Q: How can a small helical binder grip a site where strands rich in threonine and hydrophobic side chains are bordered by lysines and arginines? The target is a bacterial homing endonuclease LAGLIDADG domain-containing protein.

Target sequence: MLSNTEAAYLAGIIDGEGTITLTKMHKGEHRRPIISIASTDKDLLFYIQHLVGGYITSKKNYKPSIHKDSFVLTIKNKQDLFNILKEIAPYLIISHKKKRASLILERYNELTPRNGKYTPETQLLKQQFEDEFLSIK

Starting minibinder, 78 residues: NDEGLSEEERADRMFKQQYKEMKALVKEQLEEGVSGQSPEFLAQVLRNGSHVFADPDGEMSEEDAQMLARLAALAAAA

In silico complex, binder last:
Amino acid sequence: MLSNTEAAYLAGIIDGEGTITLTKMHKGEHRRPIISIASTDKDLLFYIQHLVGGYITSKKNYKPSIHKDSFVLTIKNKQDLFNILKEIAPYLIISHKKKRASLILERYNELTPRNGKYTPETQLLKQQFEDEFLSIK
Amino acid sequence: NDEGLSEEERADRMFKQQYKEMKALVKEQLEEGVSGQSPEFLAQVLRNGSHVFADPDGEMSEEDAQMLARLAALAAAA
């Protein structure tokens, strides 16, 4: 659980450096929400990871003698992601990120059957949701 | 700009690659062993591993299940 100052800080980082989106691992799969934060400052990402979880990966650096390594914190755990969005949404300033957060919080679970089985109607609604979400830029 | 890929498709490929990289890193860390490593190293292994294998909406491979079991054993020992 974040303090108000921690939630405001994280919202500011996500506004500036973060991405709220839906992704899939394989073609034909339904998309799942993620939050990612990219930075060359690994200490920043370690601090955020300590607060809210996620995993940190490096971006491949083809020219290490010239370029800084860059890193990405990815939050994929559904419970962690929903908790973060609930707490930071009031502090997000960038409208498309706020809209994306609201869509996930309000509609993702109702459109995602727990048994993974979609009726034709639910399949259409899920696809419409994904298209609507991804059009928010 | 790659005309063959949408912005969403490029993002999907990037996140898939990052996920594969993290799984490989956790596997490498577990193979290296935690004996004689600092508490900070162990904490990082557990942190990365616990967040990589969380709440899949799809099937979990046998390899992923084995990694998760090894991570759970390390967490219980700590």
């Amino acid at each position: 659980m974040l303090s108000n100052t921690e939630a405001a800080y994280l919202a500011g980082i996500i506004d500036g450096e973060g991405t709220i989106t839906l992704t899939k691992m394989h073609k034909g799969e339904h998309r799942r929400p993620i939050i990612s934060i990219a930075s060359t400052d690994k200490d920043l990402l370690f601090y955020i990871q300590h607060l809210v979880g996620g995993y940190i990966t490096s971006k491949k650096n083809y020219k290490p003698s010239i370029h800084k390594d860059s890193f990405v914190l990815t939050i994929k755990n559904k419970q962690d992601l929903f908790n973060i969005l609930k707490e930071i949404a009031p502090y997000l300033i960038i409208s498309h990120k706020k809209k994306r957060a609201s869509l996930i919080l309000e509609r993702y679970n109702e459109l995602t059957p727990r048994n993974g089985k979609y009726t034709p109607e639910t399949q259409l609604l899920k696809q419409q949701f994904e298209d609507e979400f991804l059009s928010i830029k | 700009n790659d005309e063959g890929l949408s912005e969403e498709e490029r993002a999907d490929r990037m996140f898939k690659q990052q996920y594969k990289e993290m799984k490989a890193l956790v596997k490498e860390q577990l193979e290296e062993g935690v004996s004689g490593q600092s508490p900070e190293f162990l904490a990082q292994v557990l942190r990365n591993g616990s967040h990589v294998f969380a709440d899949p909406d799809g099937e979990m491979s046998e390899e992923d299940a084995q990694m998760l079991a090894r991570l759970a054993a390390l967490a219980a020992a700590a």

A: It has to cover nonpolar surface while giving polar and charged groups partners to replace the water they lose. All structures and binding changes here come from computational predictions of the interface, not from measurements.

Q: What happens when the binder takes D to Y at position 12 and Q to H at position 44?

A: Predicted affinity is lower than for the start. Originally, binder D12 forms a salt bridge with target R31, and binder Q44 rests against target F46. The mutant cannot be placed reliably, so its contacts are unknown.

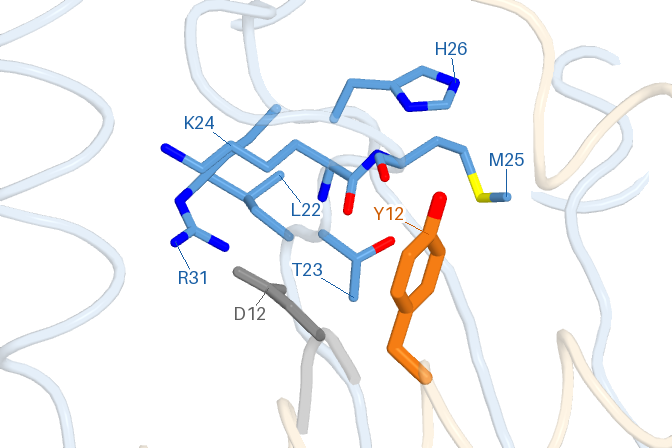
D to Y at position 12, overlaid on the earlier pose near target R31, with the old side chain gray, the new one orange and target residues blue. Only one of the repeated predictions is pictured each time, with dashes for its possible hydrogen bonds; some don't hold up in repeat predictions, and the text doesn't count them.

Q: And D to Y at position 12 with M to W at position 22?

A: This pair also lowers predicted affinity. Binder M22 lies against target Y55 and T57 in the start. Both replacements add bulk, but with no dependable pose, neither can be singled out.

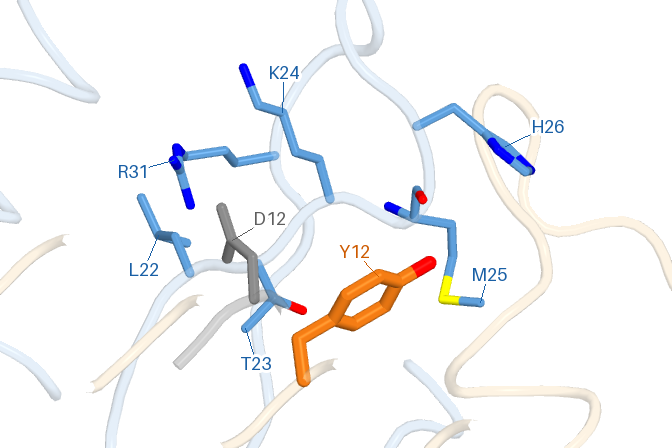
D to Y at position 12, overlaid on the earlier pose near target K24 and R31.

Q: What about F to T at position 15 with D to W at position 57?

A: Again predicted affinity falls. The start sets binder F15 against target T23, I34 and S36, while binder D57 touches target R32 and hydrogen-bonds to target Y108. The mutant's placement is uncertain, and either set of contacts could suffer.

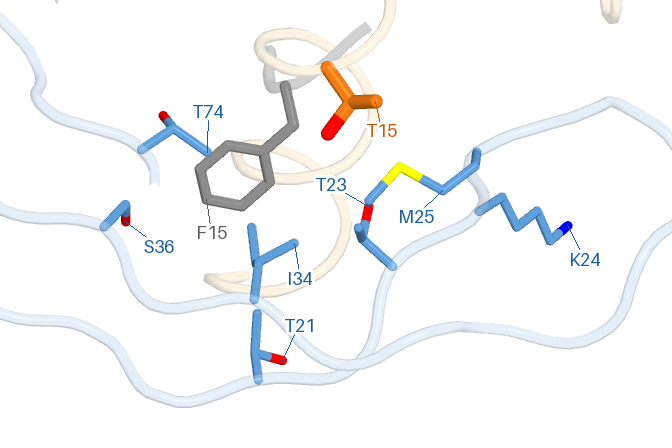
F to T at position 15, near target T23, I34 and S36.

Q: How do N to Y at position 48 and V to F at position 52 fare?

A: They give lower predicted affinity, so the start remains the best design so far. There, binder N48 hydrogen-bonds to target Q49 and binder V52 meets target Y55. Two aromatic rings may crowd this patch, though no trustworthy pose confirms it.

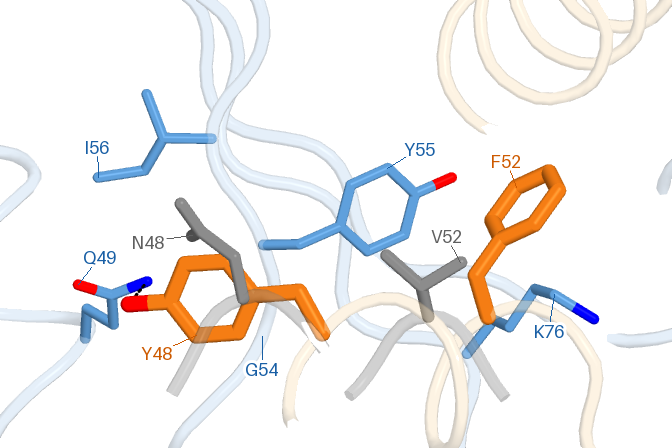
N to Y at position 48 and V to F at position 52, near target Q49 and Y55.

Q: What does V to I at position 52 do alone?

A: Predicted affinity is higher, making this the best design so far. Binder I52 still touches target Y55, and its backbone now hydrogen-bonds to target K76. The pose shifts, pairing binder E7 with target R100 and parting binder M22 from target Y55. One extra carbon may seat the helix better.

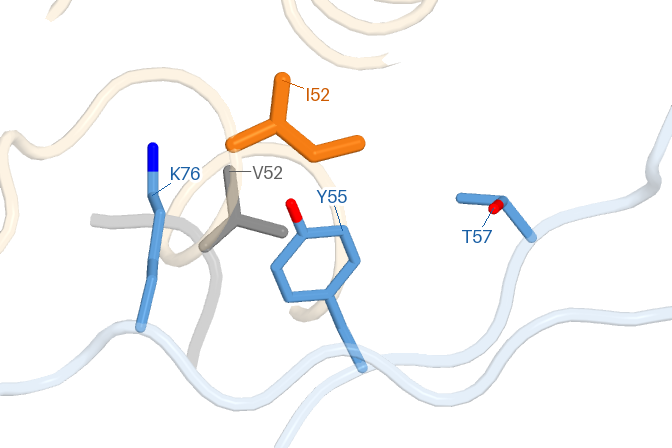
V to I at position 52, near target Y55 and K76.

Q: Building on that, what about N to E at position 1 and K to R at position 16?

A: Predicted affinity drops. Position 1 has no stable contact either way. Binder K16 touches target M25, whereas arginine extends along target K24 through K27 and bonds to the backbone of K24. Its positive charge near target K27, or the loss of binder E7's salt bridge as the pose shifts, may outweigh those gains.

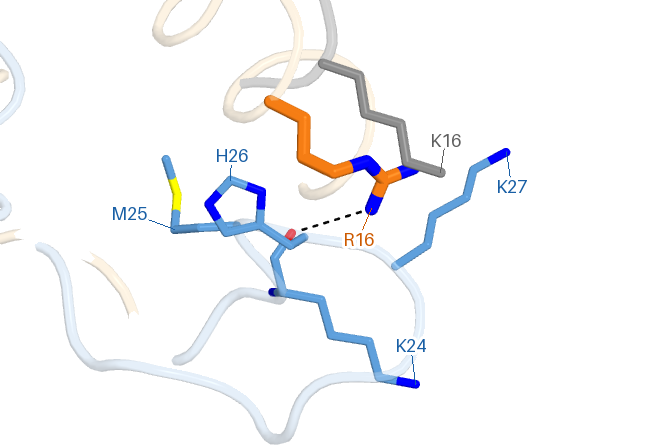
K to R at position 16, near target M25 and K27.

Q: And A to S at position 54 with D to H at position 57?

A: This mutant has higher predicted affinity, and both mutations carry forward. Position 54 keeps its backbone bond to target K76, while position 57 trades a salt bridge with target K78 for simple packing. Binder R47 and H51 gain hydrogen bonds to target G54 and K76 respectively, which may offset lost contacts with target T23. Neither mutation can take sole credit.

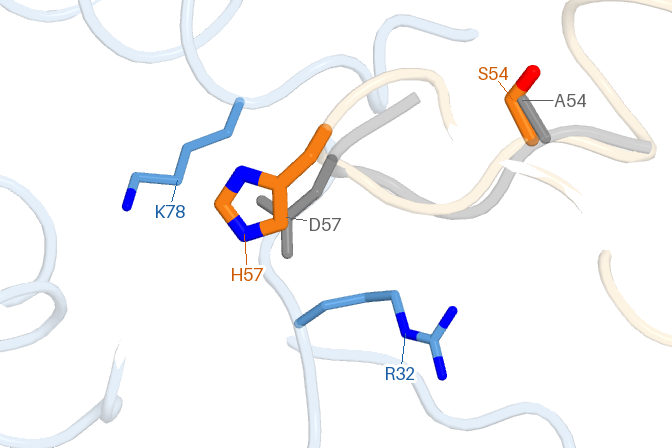
D to H at position 57 and A to S at position 54, near target R32 and K78.

Q: What about D to Y at position 12 by itself?

A: Predicted affinity is far lower. Binder D12 bonds to the backbone of target K24 and pairs with target R31, and the mutant has no reliable pose. A small, negative side chain appears to suit this spot much better than a large, neutral ring.

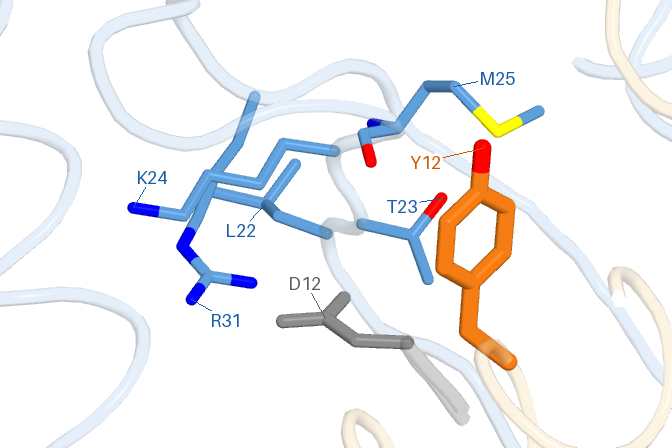
D to Y at position 12, overlaid on the earlier pose beside target K24 and R31.

Q: How about S to Q at position 54 with P to Y at position 56?

A: A large fall in predicted affinity follows. Beforehand, binder S54 bonds through its backbone to target K76, and binder P56 rests on target R32 and shares a backbone hydrogen bond with target K78. Losing proline's rigidity could disturb this loop, but the new arrangement is unresolved.

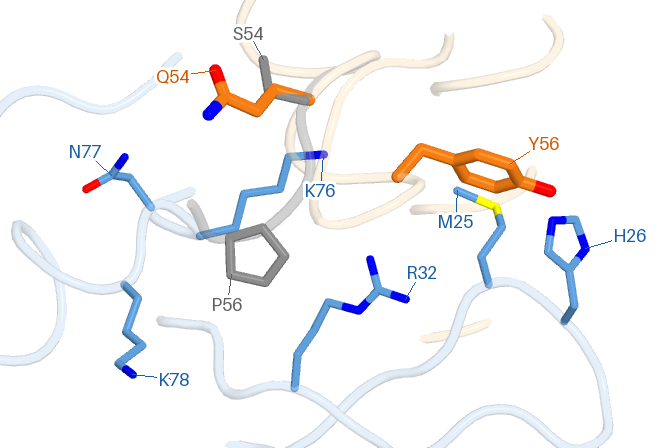
P to Y at position 56 and S to Q at position 54, overlaid on the earlier pose near target R32, K76 and K78.

Q: What comes of Q to R at position 17?

A: Predicted affinity is essentially unchanged, and the mutation is not kept. Neither side chain holds a lasting contact with the target.

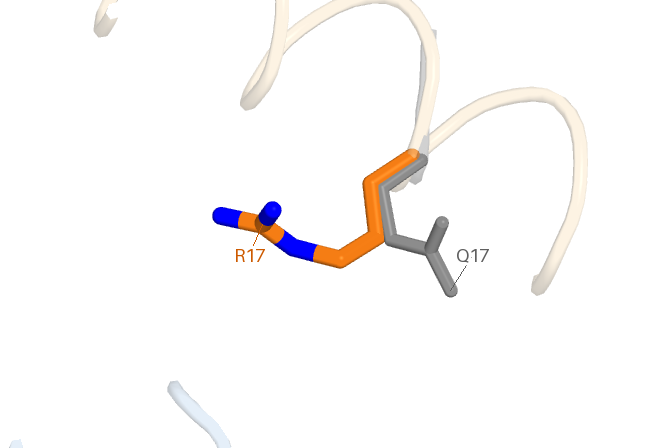
Q to R at position 17, with no target residue close enough to draw.

Q: And R to H at position 47?

A: It raises predicted affinity and joins the best design so far. Histidine keeps arginine's hydrogen bond to the backbone of target G54 and adds packing against target Y55, suggesting that a compact polar ring can serve both roles. Binder F15 also moves from target M25 and K76 to target T23, I34 and T74.

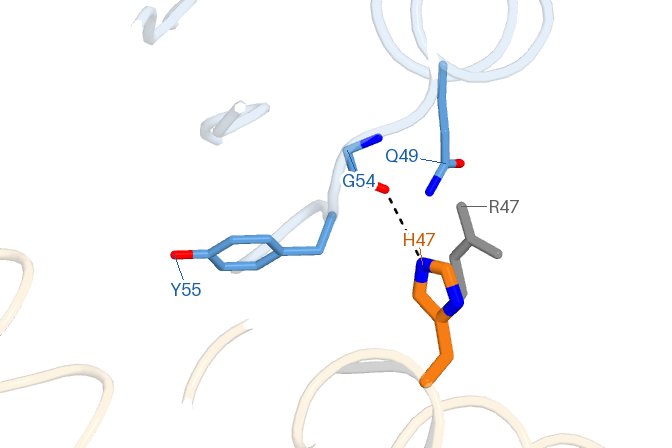
R to H at position 47, near target Q49, G54 and Y55.

Q: What about Q to H at position 18?

A: Here predicted affinity is lower. Both residues touch and hydrogen-bond to target Y55 and T57, so the local contacts do not explain the difference.

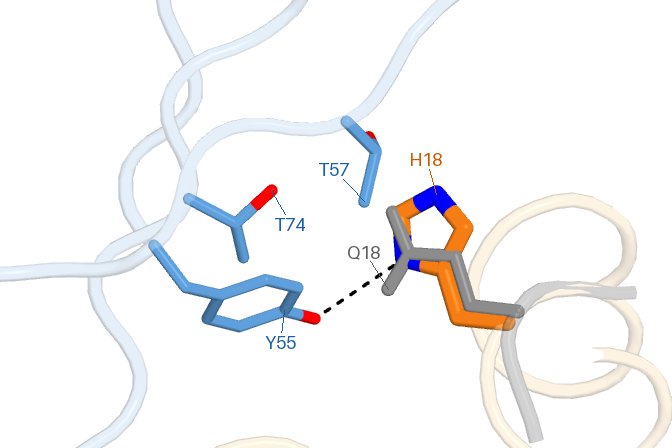
Q to H at position 18, near target Y55, T57 and T74.

Q: And Q to F at position 18 with I to L at position 52?

A: Predicted affinity falls sharply. Phenylalanine cannot make glutamine's side-chain hydrogen bonds, and leucine changes the shape offered to target Y55. Either could matter, and no credible pose emerges to separate them.

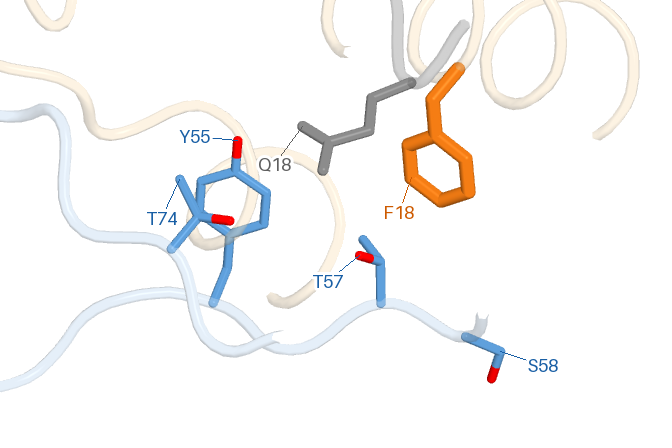
Q to F at position 18, overlaid on the earlier pose near target Y55 and T57.

Q: How do F to L at position 15 and S to A at position 54 fare?

A: Together they give higher predicted affinity, and both are kept. Binder L15 retains target T23 but gives up target I34 and T74, while the restored alanine preserves the backbone bond to target K76. Binder Q18 gains a hydrogen bond to target T74, perhaps because leucine leaves room, although neither mutation is isolated.

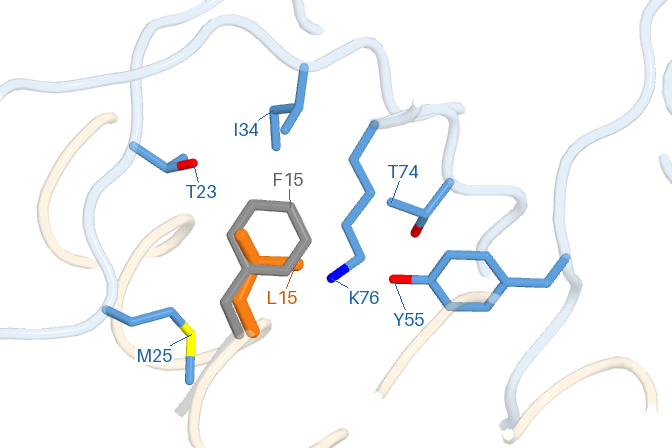
F to L at position 15, near target T23, I34 and T74.

Q: What about D to S at position 12 with N to L at position 48?

A: The mutant's predicted affinity is much lower. Serine only grazes target T23 and K24, losing the salt bridge to target R31. Leucine touches target Y55 but lacks asparagine's bond to the backbone of target I56. The pose shifts, and binder E8 loses its salt bridge to target K137. The new packing seems a poor exchange for these polar links.

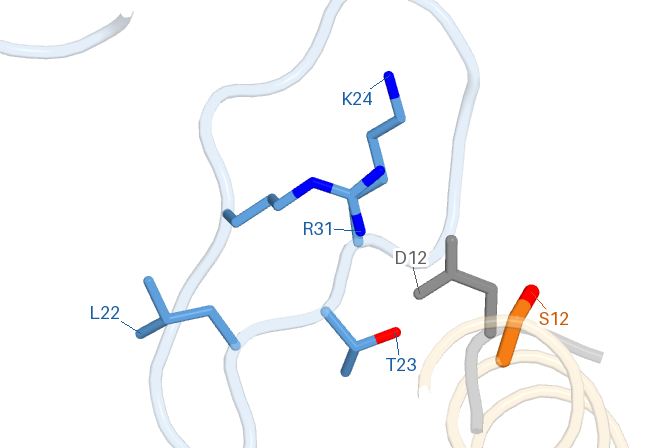
D to S at position 12, near target T23, K24 and R31.

Q: And N to E at position 1 with A to L at position 54?

A: Predicted affinity goes down. Position 1 loses a faint contact with target Y62. Binder L54 adds a backbone bond to target R32 and keeps the one to target K76, but binder H51 and P56 lose theirs to target K76 and K78. The larger residue may distort the loop.

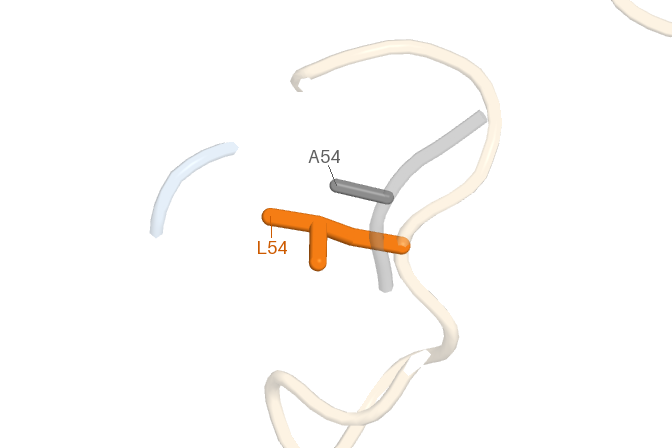
A to L at position 54, with no target residue close enough to draw.

Q: What happens with H to Q at position 51 and P to E at position 56?

A: Far lower predicted affinity results. Binder H51 lies on target G54 and Y55, whereas glutamine meets target N77. Glutamate still touches target R32 but bonds to the backbone of target H30 instead of K78. The pose shifts and binder H47 loses its hydrogen bonds, suggesting that the second helix is unseated.

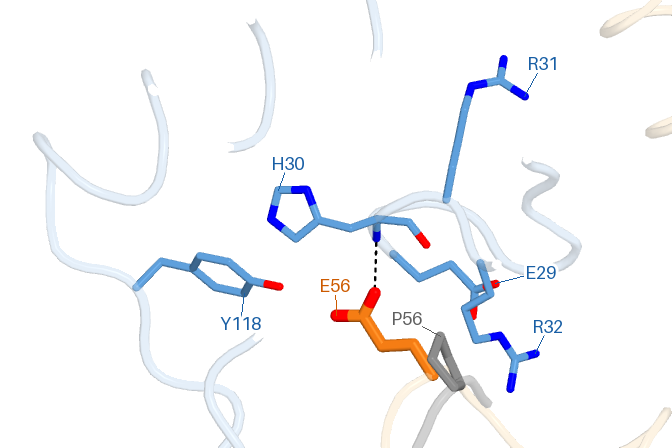
P to E at position 56, with the old binder overlaid on the new pose near target H30 and R32.

Q: And E to D at position 7?

A: Predicted affinity stays about level, so glutamate remains. Either acid touches target T19 and forms a salt bridge with target R100, so the shorter reach appears sufficient.

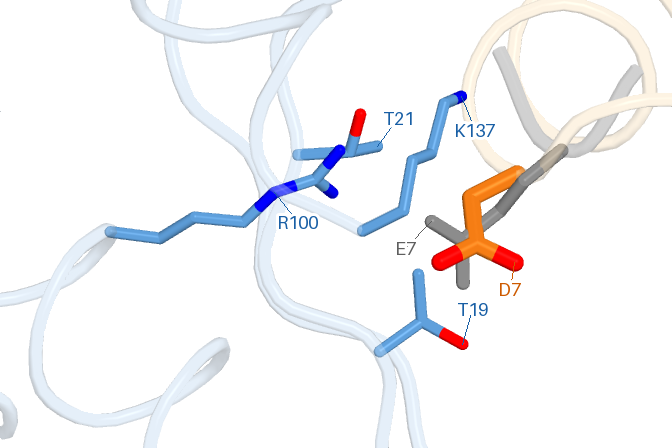
E to D at position 7, near target T19 and R100.

Q: Which design is best overall?

A: It is the start with F to L at position 15, R to H at position 47, V to I at position 52 and D to H at position 57. Its predicted affinity is far higher than the start's, and its interface is modelled with confidence.

Its sequence: NDEGLSEEERADRMLKQQYKEMKALVKEQLEEGVSGQSPEFLAQVLHNGSHIFADPHGEMSEEDAQMLARLAALAAAA

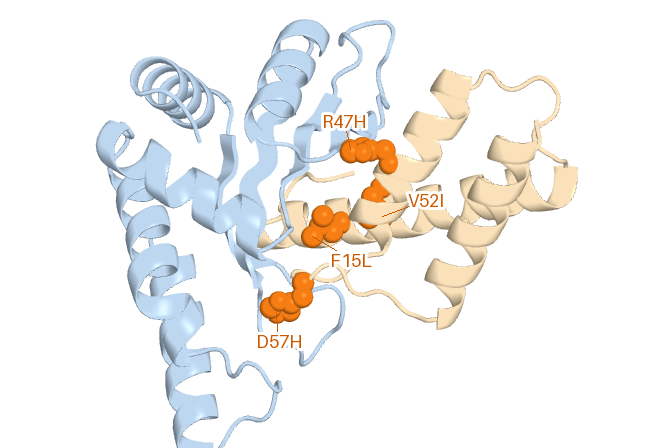
The whole final complex, with the target pale blue, the binder pale orange and side chains that differ from the start as orange spheres.

Q: What does this target want from a binder?

A: Along the binder's first helix, the predictions favor acids at positions 7, 8 and 12, facing target R100, K137 and R31 respectively. They also favor glutamine at 18 for hydrogen bonds to target Y55, T57 and T74, with leucine nearby at 15.

On the second helix, the favored combination is histidine at 47 and 51, asparagine at 48 and isoleucine at 52, mixing hydrogen bonds and packing around target G54 to I56. In the following binder loop, a small residue at 54 and proline at 56 accompany backbone bonds to target K76 and K78.

The predictions argue against tyrosine at 12 and histidine at 18. Less directly, since the evidence comes from paired mutations, they disfavor arginine at 16, aromatic rings at 48 and 52, larger residues at 54 and replacing proline at 56.